Minibinder design against a bacterial peroxisomal trans-2-enoyl-CoA reductase

Target sequence: MLALDMLQPENIKDTLHAYQMDKRCNVKRVMAEAVRWGARGARINSISPGIIVTPLALDEFNGPRGDFYKNMFAKCPAGRRGTADEIANVAELLMSDRGAFITGTDFLVDGGTTASYFYGPLKP

Starting binder sequence: FEEFLKALKRAYSIMDEFRRSDEEELVYEFESKDGYKIRVVKTEYEDTIEFYRKKGNRATKLIIHN

Computed backbone of the complex, before any changes:
Amino acid sequence: MLALDMLQPENIKDTLHAYQMDKRCNVKRVMAEAVRWGARGARINSISPGIIVTPLALDEFNGPRGDFYKNMFAKCPAGRRGTADEIANVAELLMSDRGAFITGTDFLVDGGTTASYFYGPLKP
Amino acid sequence: FEEFLKALKRAYSIMDEFRRSDEEELVYEFESKDGYKIRVVKTEYEDTIEFYRKKGNRATKLIIHN
């Protein structure tokens, strides 16, 4: 999710803002693509995940940047990382016939990290 | 669901392996047993997992922006 150099203390504020803005731009990109795909009877959507548990992410959590991650989790509504299962639940809905009326949208699945960045304790 | 979850976990595992390597770019494609085409991309400008499926004339794409 975040690049290692983004996690250096001197770069975190500006880098996190750029990351958040890029994530919001993806919302518009998927809308534009959905119009094009819809002309062919097709659907396109996106997911913006938060921090997902992986072996590498566990290494970062227990490494020198662990306190940064703990602070991020403490300041978001869910208070934890997400799992691949939780992403897959949303992804499967979007890809299946149950999602037939869903196109052109981004599903933010991040435990509230973005909300906390714009309106909560992670706000710069 | 189970095959979709397996494909997603495989994609995350591929990304972890790439991040531990000294390679500068990753583009990896595979297909799940239930017919999803998956494309894992990590470059300077992209960090995505794509799922794609076409059944007859109906196509569906999902982009996960990591």
């Amino acid at each position: 999710m975040l690049a290692l150099d983004m996690l250096q203390p001197e770069n975190i504020k500006d880098t996190l803002h750029a990351y958040q803005m890029d994530k919001r731009c993806n919302v518009k990109r998927v809308m534009a693509e959905a119009v094009r795909w819809g002309a062919r009877g097709a659907r396109i959507n996106s997911i913006s995940p938060g921090i997902i548990v992986t072996p590498l992410a566990l290494d970062e959590f227990n490494g020198p940047r662990g306190d940064f991650y703990k602070n991020m989790f403490a300041k978001c509504p869910a208070g934890r990382r997400g799992t691949a299962d939780e992403i897959a639940n949303v992804a499967e809905l979007l890809m299946s016939d149950r999602g037939a009326f869903i196109t052109g949208t981004d599903f933010l699945v991040d435990g509230g990290t973005t909300a906390s960045y714009f309106y909560g304790p992670l706000k710069p | 669901f189970e095959e979709f979850l397996k494909a997603l976990k495989r994609a995350y595992s591929i990304m972890d392996e790439f991040r531990r390597s000294d390679e500068e770019e990753l583009v990896y494609e595979f297909e799940s047993k239930d017919g999803y085409k998956i494309r894992v991309v990590k470059t300077e400008y992209e960090d995505t997992i794509e799922f794609y499926r076409k059944k007859g004339n109906r196509a569906t794409k999902l982009i996960i922006h990591n």

All structures and binding outcomes here are computational predictions, and none has been measured.

The first variant combines R20Y and L62H. In the binder's helix, Arg20 forms a salt bridge with target Asp59, while Leu62, in strand 4, packs against target Asn45, Ser46, Ile47, Ala91 and Met95. Predicted affinity decreases sharply. No reliable binding mode emerges, so new contacts cannot be described. Losing a charge pair or placing polar histidine in a largely hydrophobic site could each be responsible.

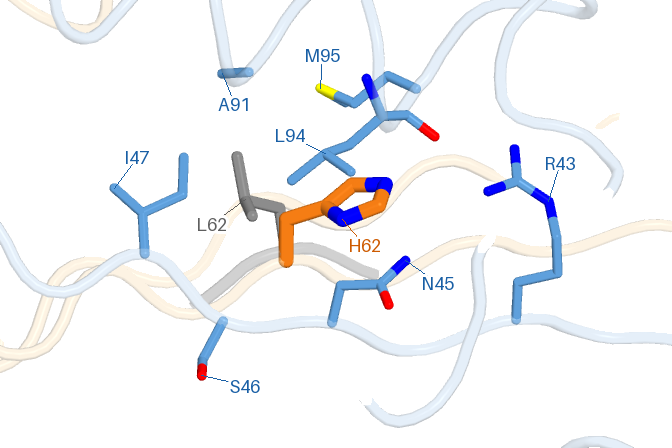
L62H near target Ile47, Ala91 and Met95, with the old side chain gray, the new one orange and target residues blue. Here and below, any dashes link polar atoms that lie close in one sampled model; the text counts only contacts that most of the models share.

The next variant carries F4S, Y36Q and L62E. Helix residue Phe4 covers target Ala88, Ala91 and Met95, and Tyr36 in strand 2 joins Leu62 against that methionine. The combination is predicted to be severely damaging. Ser4 hydrogen-bonds to target Glu92, Gln36 only grazes Met95, and Glu62 lies against Leu94 and Met95, without Ile47. The new polar groups probably cannot replace the lost hydrophobic packing.

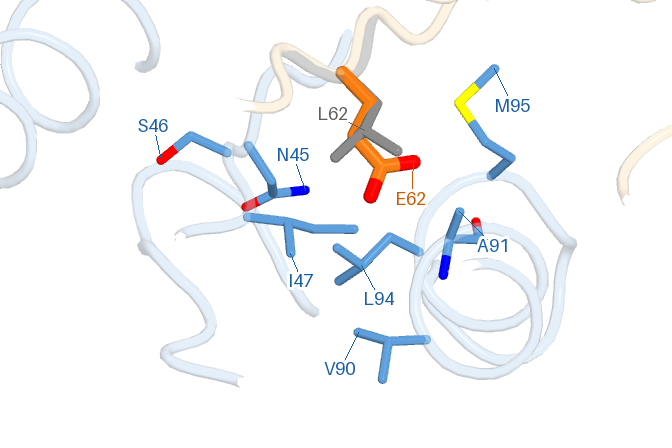
L62E with target Ile47, Ala91, Leu94 and Met95.

K9R changes a helix lysine that touches target Ala84 and pairs with Asp85, and F51L changes a strand 3 residue resting on target Met95. Together they are predicted to be tolerated, but are not kept. Arg9 retains the salt bridge and Leu51 still meets Met95, so conserving charge and hydrophobicity appears sufficient.

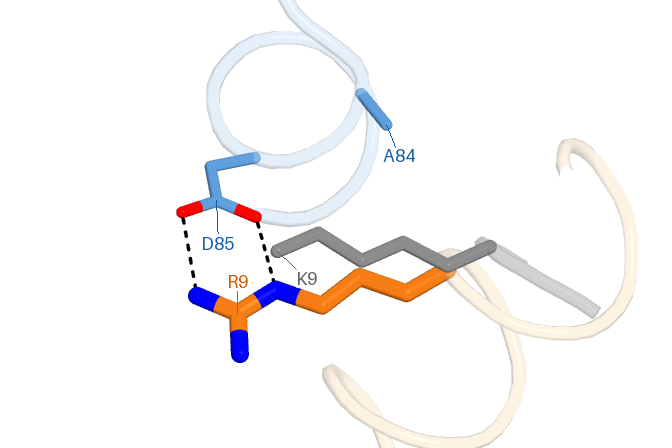
K9R beside target Ala84 and Asp85.

Y12A, L62F and H65W come next. Helix residue Tyr12 lies on target Ile52, Thr54 and Ala84, and Leu62 has its original contacts. His65, in strand 4, touches target Asn26 and makes backbone hydrogen bonds to Lys23 and Ile47. This variant underperforms in silico. Trp65 adds hydrogen bonds to target Ser46 and Asp106, but Ala12 makes no steady contact and Phe62 loses Asn45 and Ser46. The lost packing may outweigh the new bonds.

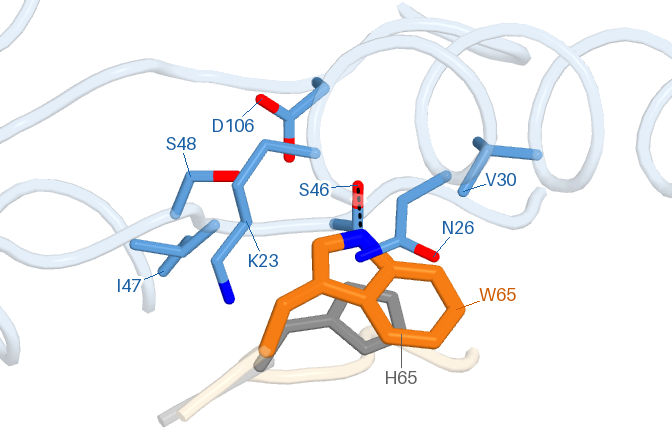
H65W among target Lys23, Asn26, Ser46 and Asp106.

I63M and H65G both alter strand 4, where Ile63 bonds through its backbone to target Asn45 and Ile47, and His65 continues the pairing. Predicted affinity is essentially unchanged, and the baseline stands. Met63 adds packing on target Ile44 and Ser46, while Gly65 loses Lys23 and Asn26. The backbone pairing survives at both positions and may matter more than either side chain.

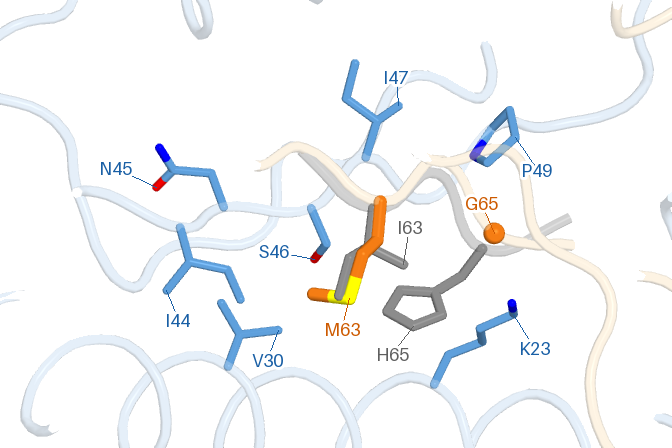
I63M and H65G along target Ile44, Asn45, Ser46 and Ile47.

L26V shortens a strand 1 residue that has no steady contact with the target. The substitution is predicted to be advantageous and enters the baseline. Val26 also stays off the target. Elsewhere, binder Phe4 gains target Glu92 and Arg20 gains Leu56, while Leu5 and Leu8 lose Ala84. Valine favors strands and may adjust how the helix sits, but the contacts offer no direct explanation.

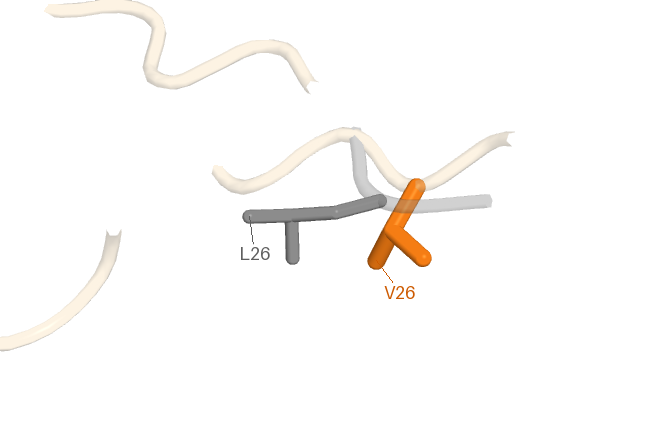
L26V, with no target residue near enough to draw.

L5F, Y12K and R53Q replace Leu5, now against target Asp85, Tyr12 on its Ile52 patch, and Arg53, a strand 3 residue brushing target Met95. Predicted affinity decreases. Phe5 packs on target Ala88, Gln53 still brushes Met95, and Lys12 scarcely reaches Thr54. As with Y12A, losing the aromatic ring is a plausible cause, although neither variant isolates it.

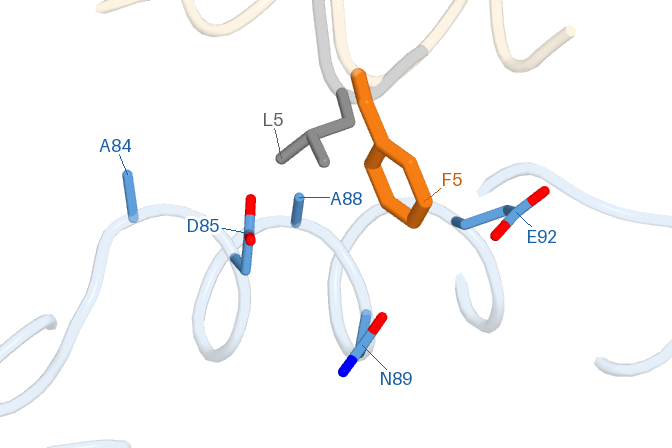
L5F near target Asp85 and Ala88.

F30Y is paired with K61I. Phe30, in strand 1, makes no steady target contact, whereas Lys61, in strand 4, packs on target Trp37 and Ile44 and shares backbone hydrogen bonds with Arg43 and Asn45. The pair underperforms by a wide margin in silico. Ile61 keeps all those interactions and Tyr30 gains none, so local contacts do not explain the result. In the helix, binder Phe1, Phe4 and Arg19 each lose some packing.

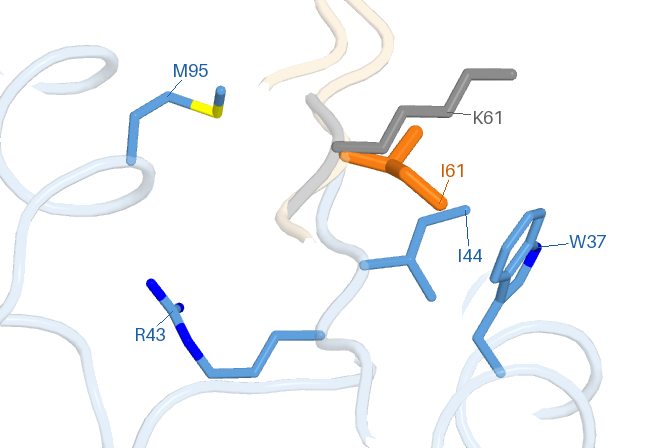
K61I with target Trp37, Arg43 and Ile44.

F30Y is then made alone, adding a hydroxyl to that ring away from the interface. Predicted affinity again decreases steeply, so this substitution could account for the previous result. Tyr30 remains off the target, yet binder Phe4 loses target Met95, and Arg19 and Arg20 lose Leu56. The hydroxyl may disturb the binder's internal packing and shift the helix.

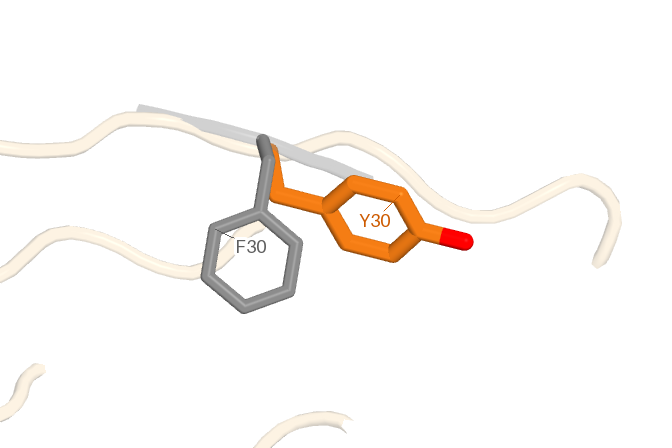
F30Y, with no target residue within drawing range.

D22G removes a binder loop side chain with no lasting target contact. It is predicted to be tolerated and is not retained. Gly22 makes no contact either, consistent with a loop position that contributes little.

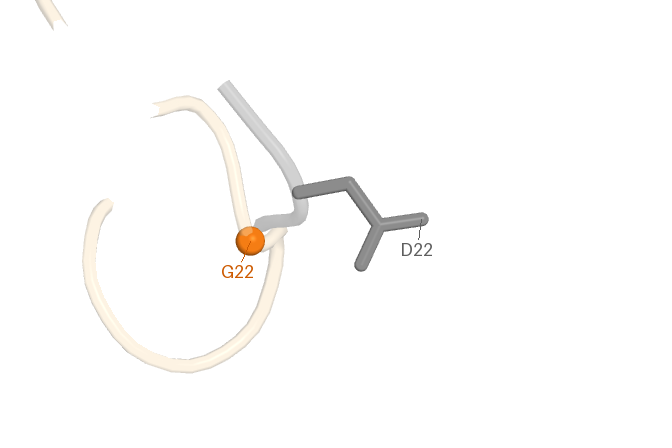
D22G, with no target residue close enough to show.

E2S, S13L and N57G are made together. Helix residues Glu2 and Ser13 lack steady target contacts, and loop residue Asn57 only skims target Arg40. This variant outperforms the baseline in silico and replaces it. Leu13 now packs on target Pro55, while Ser2 and Gly57 stay clear of the target. Extra hydrophobic contact with the proline ring is a likely contributor, though the other substitutions may also help.

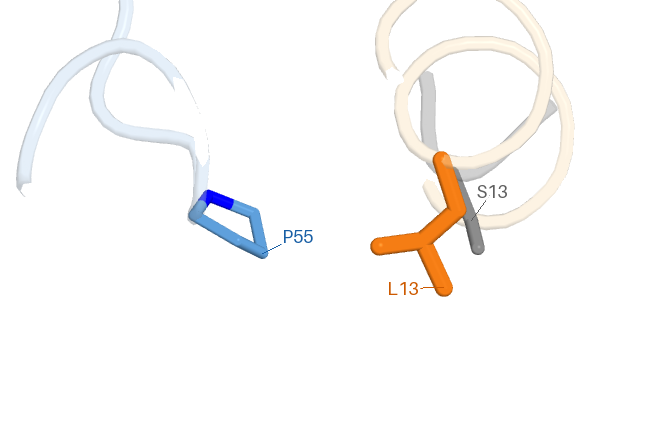
S13L beside target Pro55.

F1S replaces the binder's N-terminal ring, which lies across target Ala88, Asn89 and Glu92, and Y45V changes a loop residue away from the interface. Predicted affinity increases, and both are carried forward. Ser1 hydrogen-bonds to Glu92 through its backbone and side chain, while Val45 makes no steady contact. A small donor may suit this acidic spot, but the two effects are not separated.

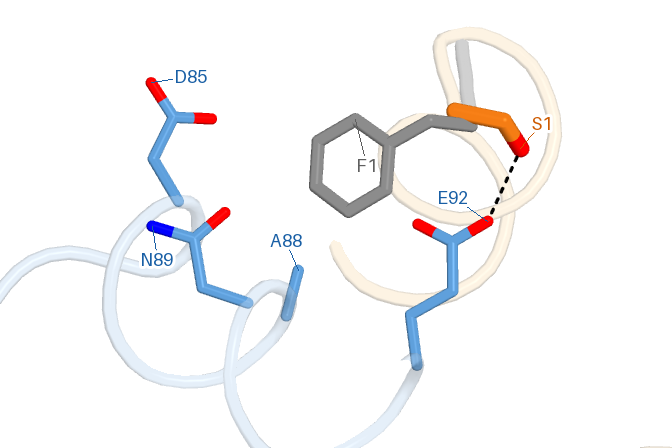
F1S near target Ala88, Asn89 and Glu92.

F4Y and T60E alter Phe4, on target Ala88, Ala91, Glu92 and Met95, and Thr60, a strand 4 residue on target Arg43 and Met95. The pair is predicted to be damaging. Glu60 keeps the same partners without forming a salt bridge. Tyr4 loses both alanines, and binder Ser1 loses its side-chain bond to Glu92. The tyrosine hydroxyl may fit this nonpolar surface poorly, though Glu60 could share the blame.

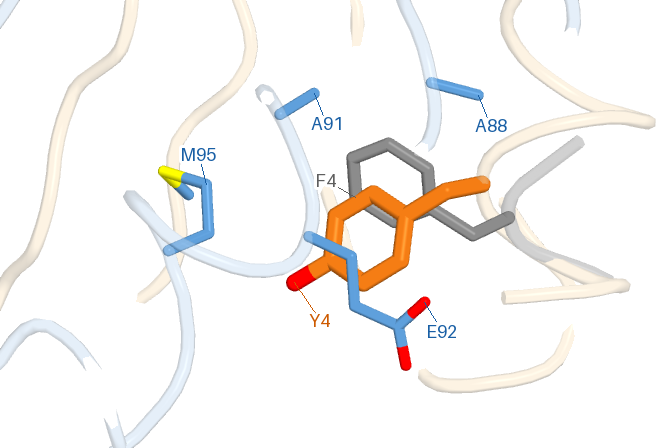
F4Y with target Ala88, Ala91, Glu92 and Met95.

K61L revisits the lysine lying on target Trp37 and Ile44. Predicted affinity holds steady, and lysine stays in the baseline. Leu61 preserves the packing and backbone bonds, as isoleucine did, suggesting that this site uses lysine's hydrocarbon stem more than its charge.

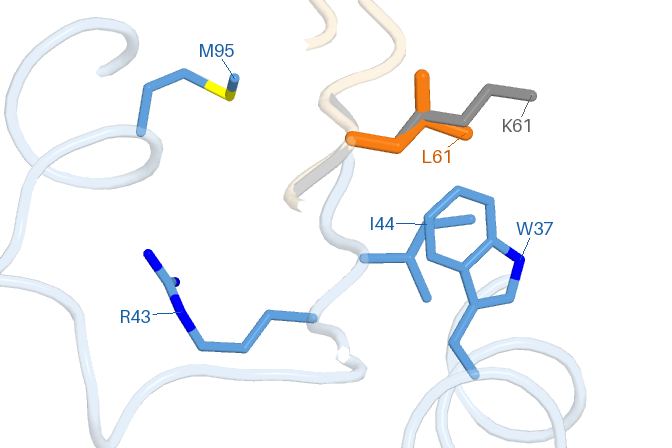
K61L against target Trp37 and Ile44.

R58M changes a strand 4 arginine in marginal contact with target Gly41 and Asp97. It performs on par with the baseline in silico and is not adopted. Met58 only grazes Gly41, so the arginine's proximity to Asp97 probably adds little.

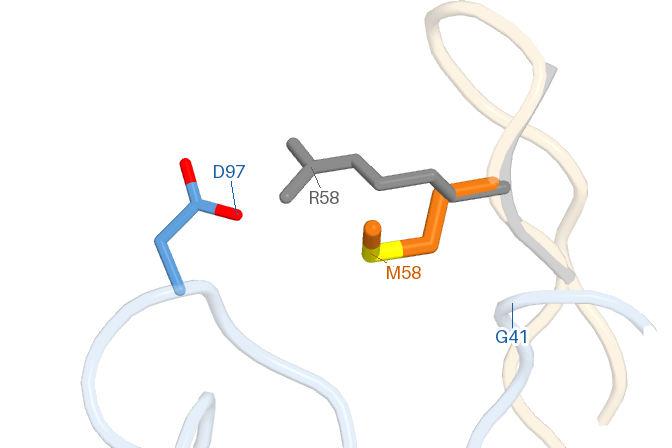
R58M near target Gly41 and Asp97.

N66P changes the binder's C-terminal residue, which lightly touches target Met1, Leu2, Tyr19, Lys23 and Pro49. The substitution is predicted to be tolerated, leaving the baseline as it is. Pro66 forms a backbone hydrogen bond with Met1, and binder Glu46 pairs with target Arg29. These peripheral contacts may be too exposed to contribute much.

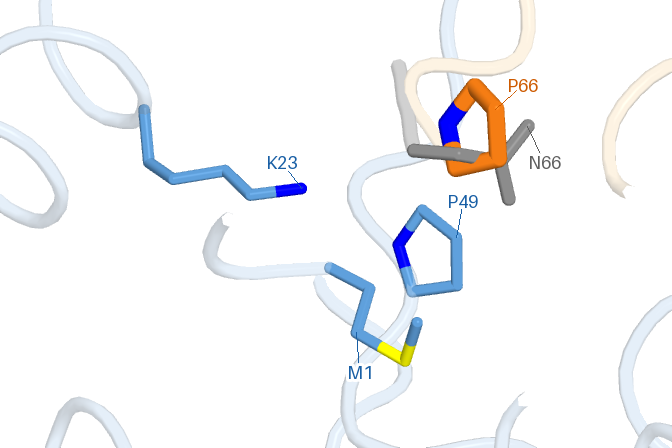
N66P near target Met1, Lys23 and Pro49.

The best design carries F1S, E2S, S13L, L26V, Y45V and N57G. It far outperforms the starting binder in silico, with a confidently predicted interface.

Final binder sequence: SSEFLKALKRAYLIMDEFRRSDEEEVVYEFESKDGYKIRVVKTEVEDTIEFYRKKGGRATKLIIHN

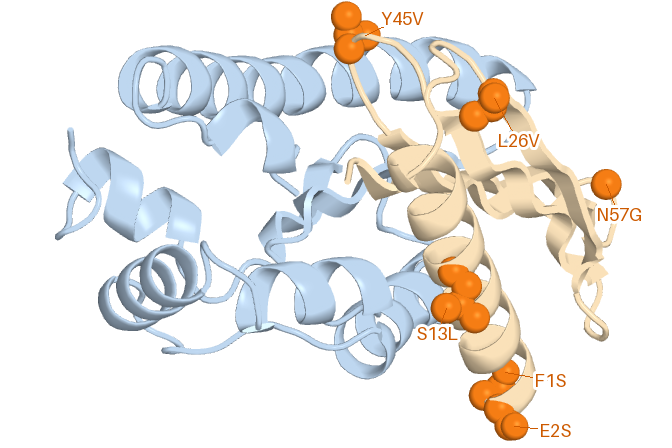
The final complex, with the target pale blue, the binder pale orange and the substituted side chains as orange spheres.

For this target, the predictions favor a binder strand, residues 59 to 65, paired backbone to backbone with target Arg43, Asn45 and Ile47, alongside a helix that covers the neighboring hydrophobic surface. The best design retains Leu62 against target Ile47, Ala91 and Met95, Phe4 over Ala88 and Ala91, and Tyr12 on Ile52 and Thr54. Every variant replacing one of these fares worse in silico, although always with other substitutions present. Binder Tyr36 and a hydrophobic residue at 51 add cover for Met95, while position 61 needs only an aliphatic surface for target Trp37.

Along the helix, the favored design has a small hydrogen-bond donor at position 1 for target Glu92, leucine at 13 for Pro55, Asp16 bonding to Thr54 and the Leu56 backbone, and Arg20 paired with Asp59. Binder positions 22, 58 and 66 appear permissive. Away from the interface, the predictions favor valine at 26 and phenylalanine at 30. They argue against tyrosine at 30, against removing the ring at 12, and against polar or charged groups on the hydrophobic patch around target Ala91 and Met95.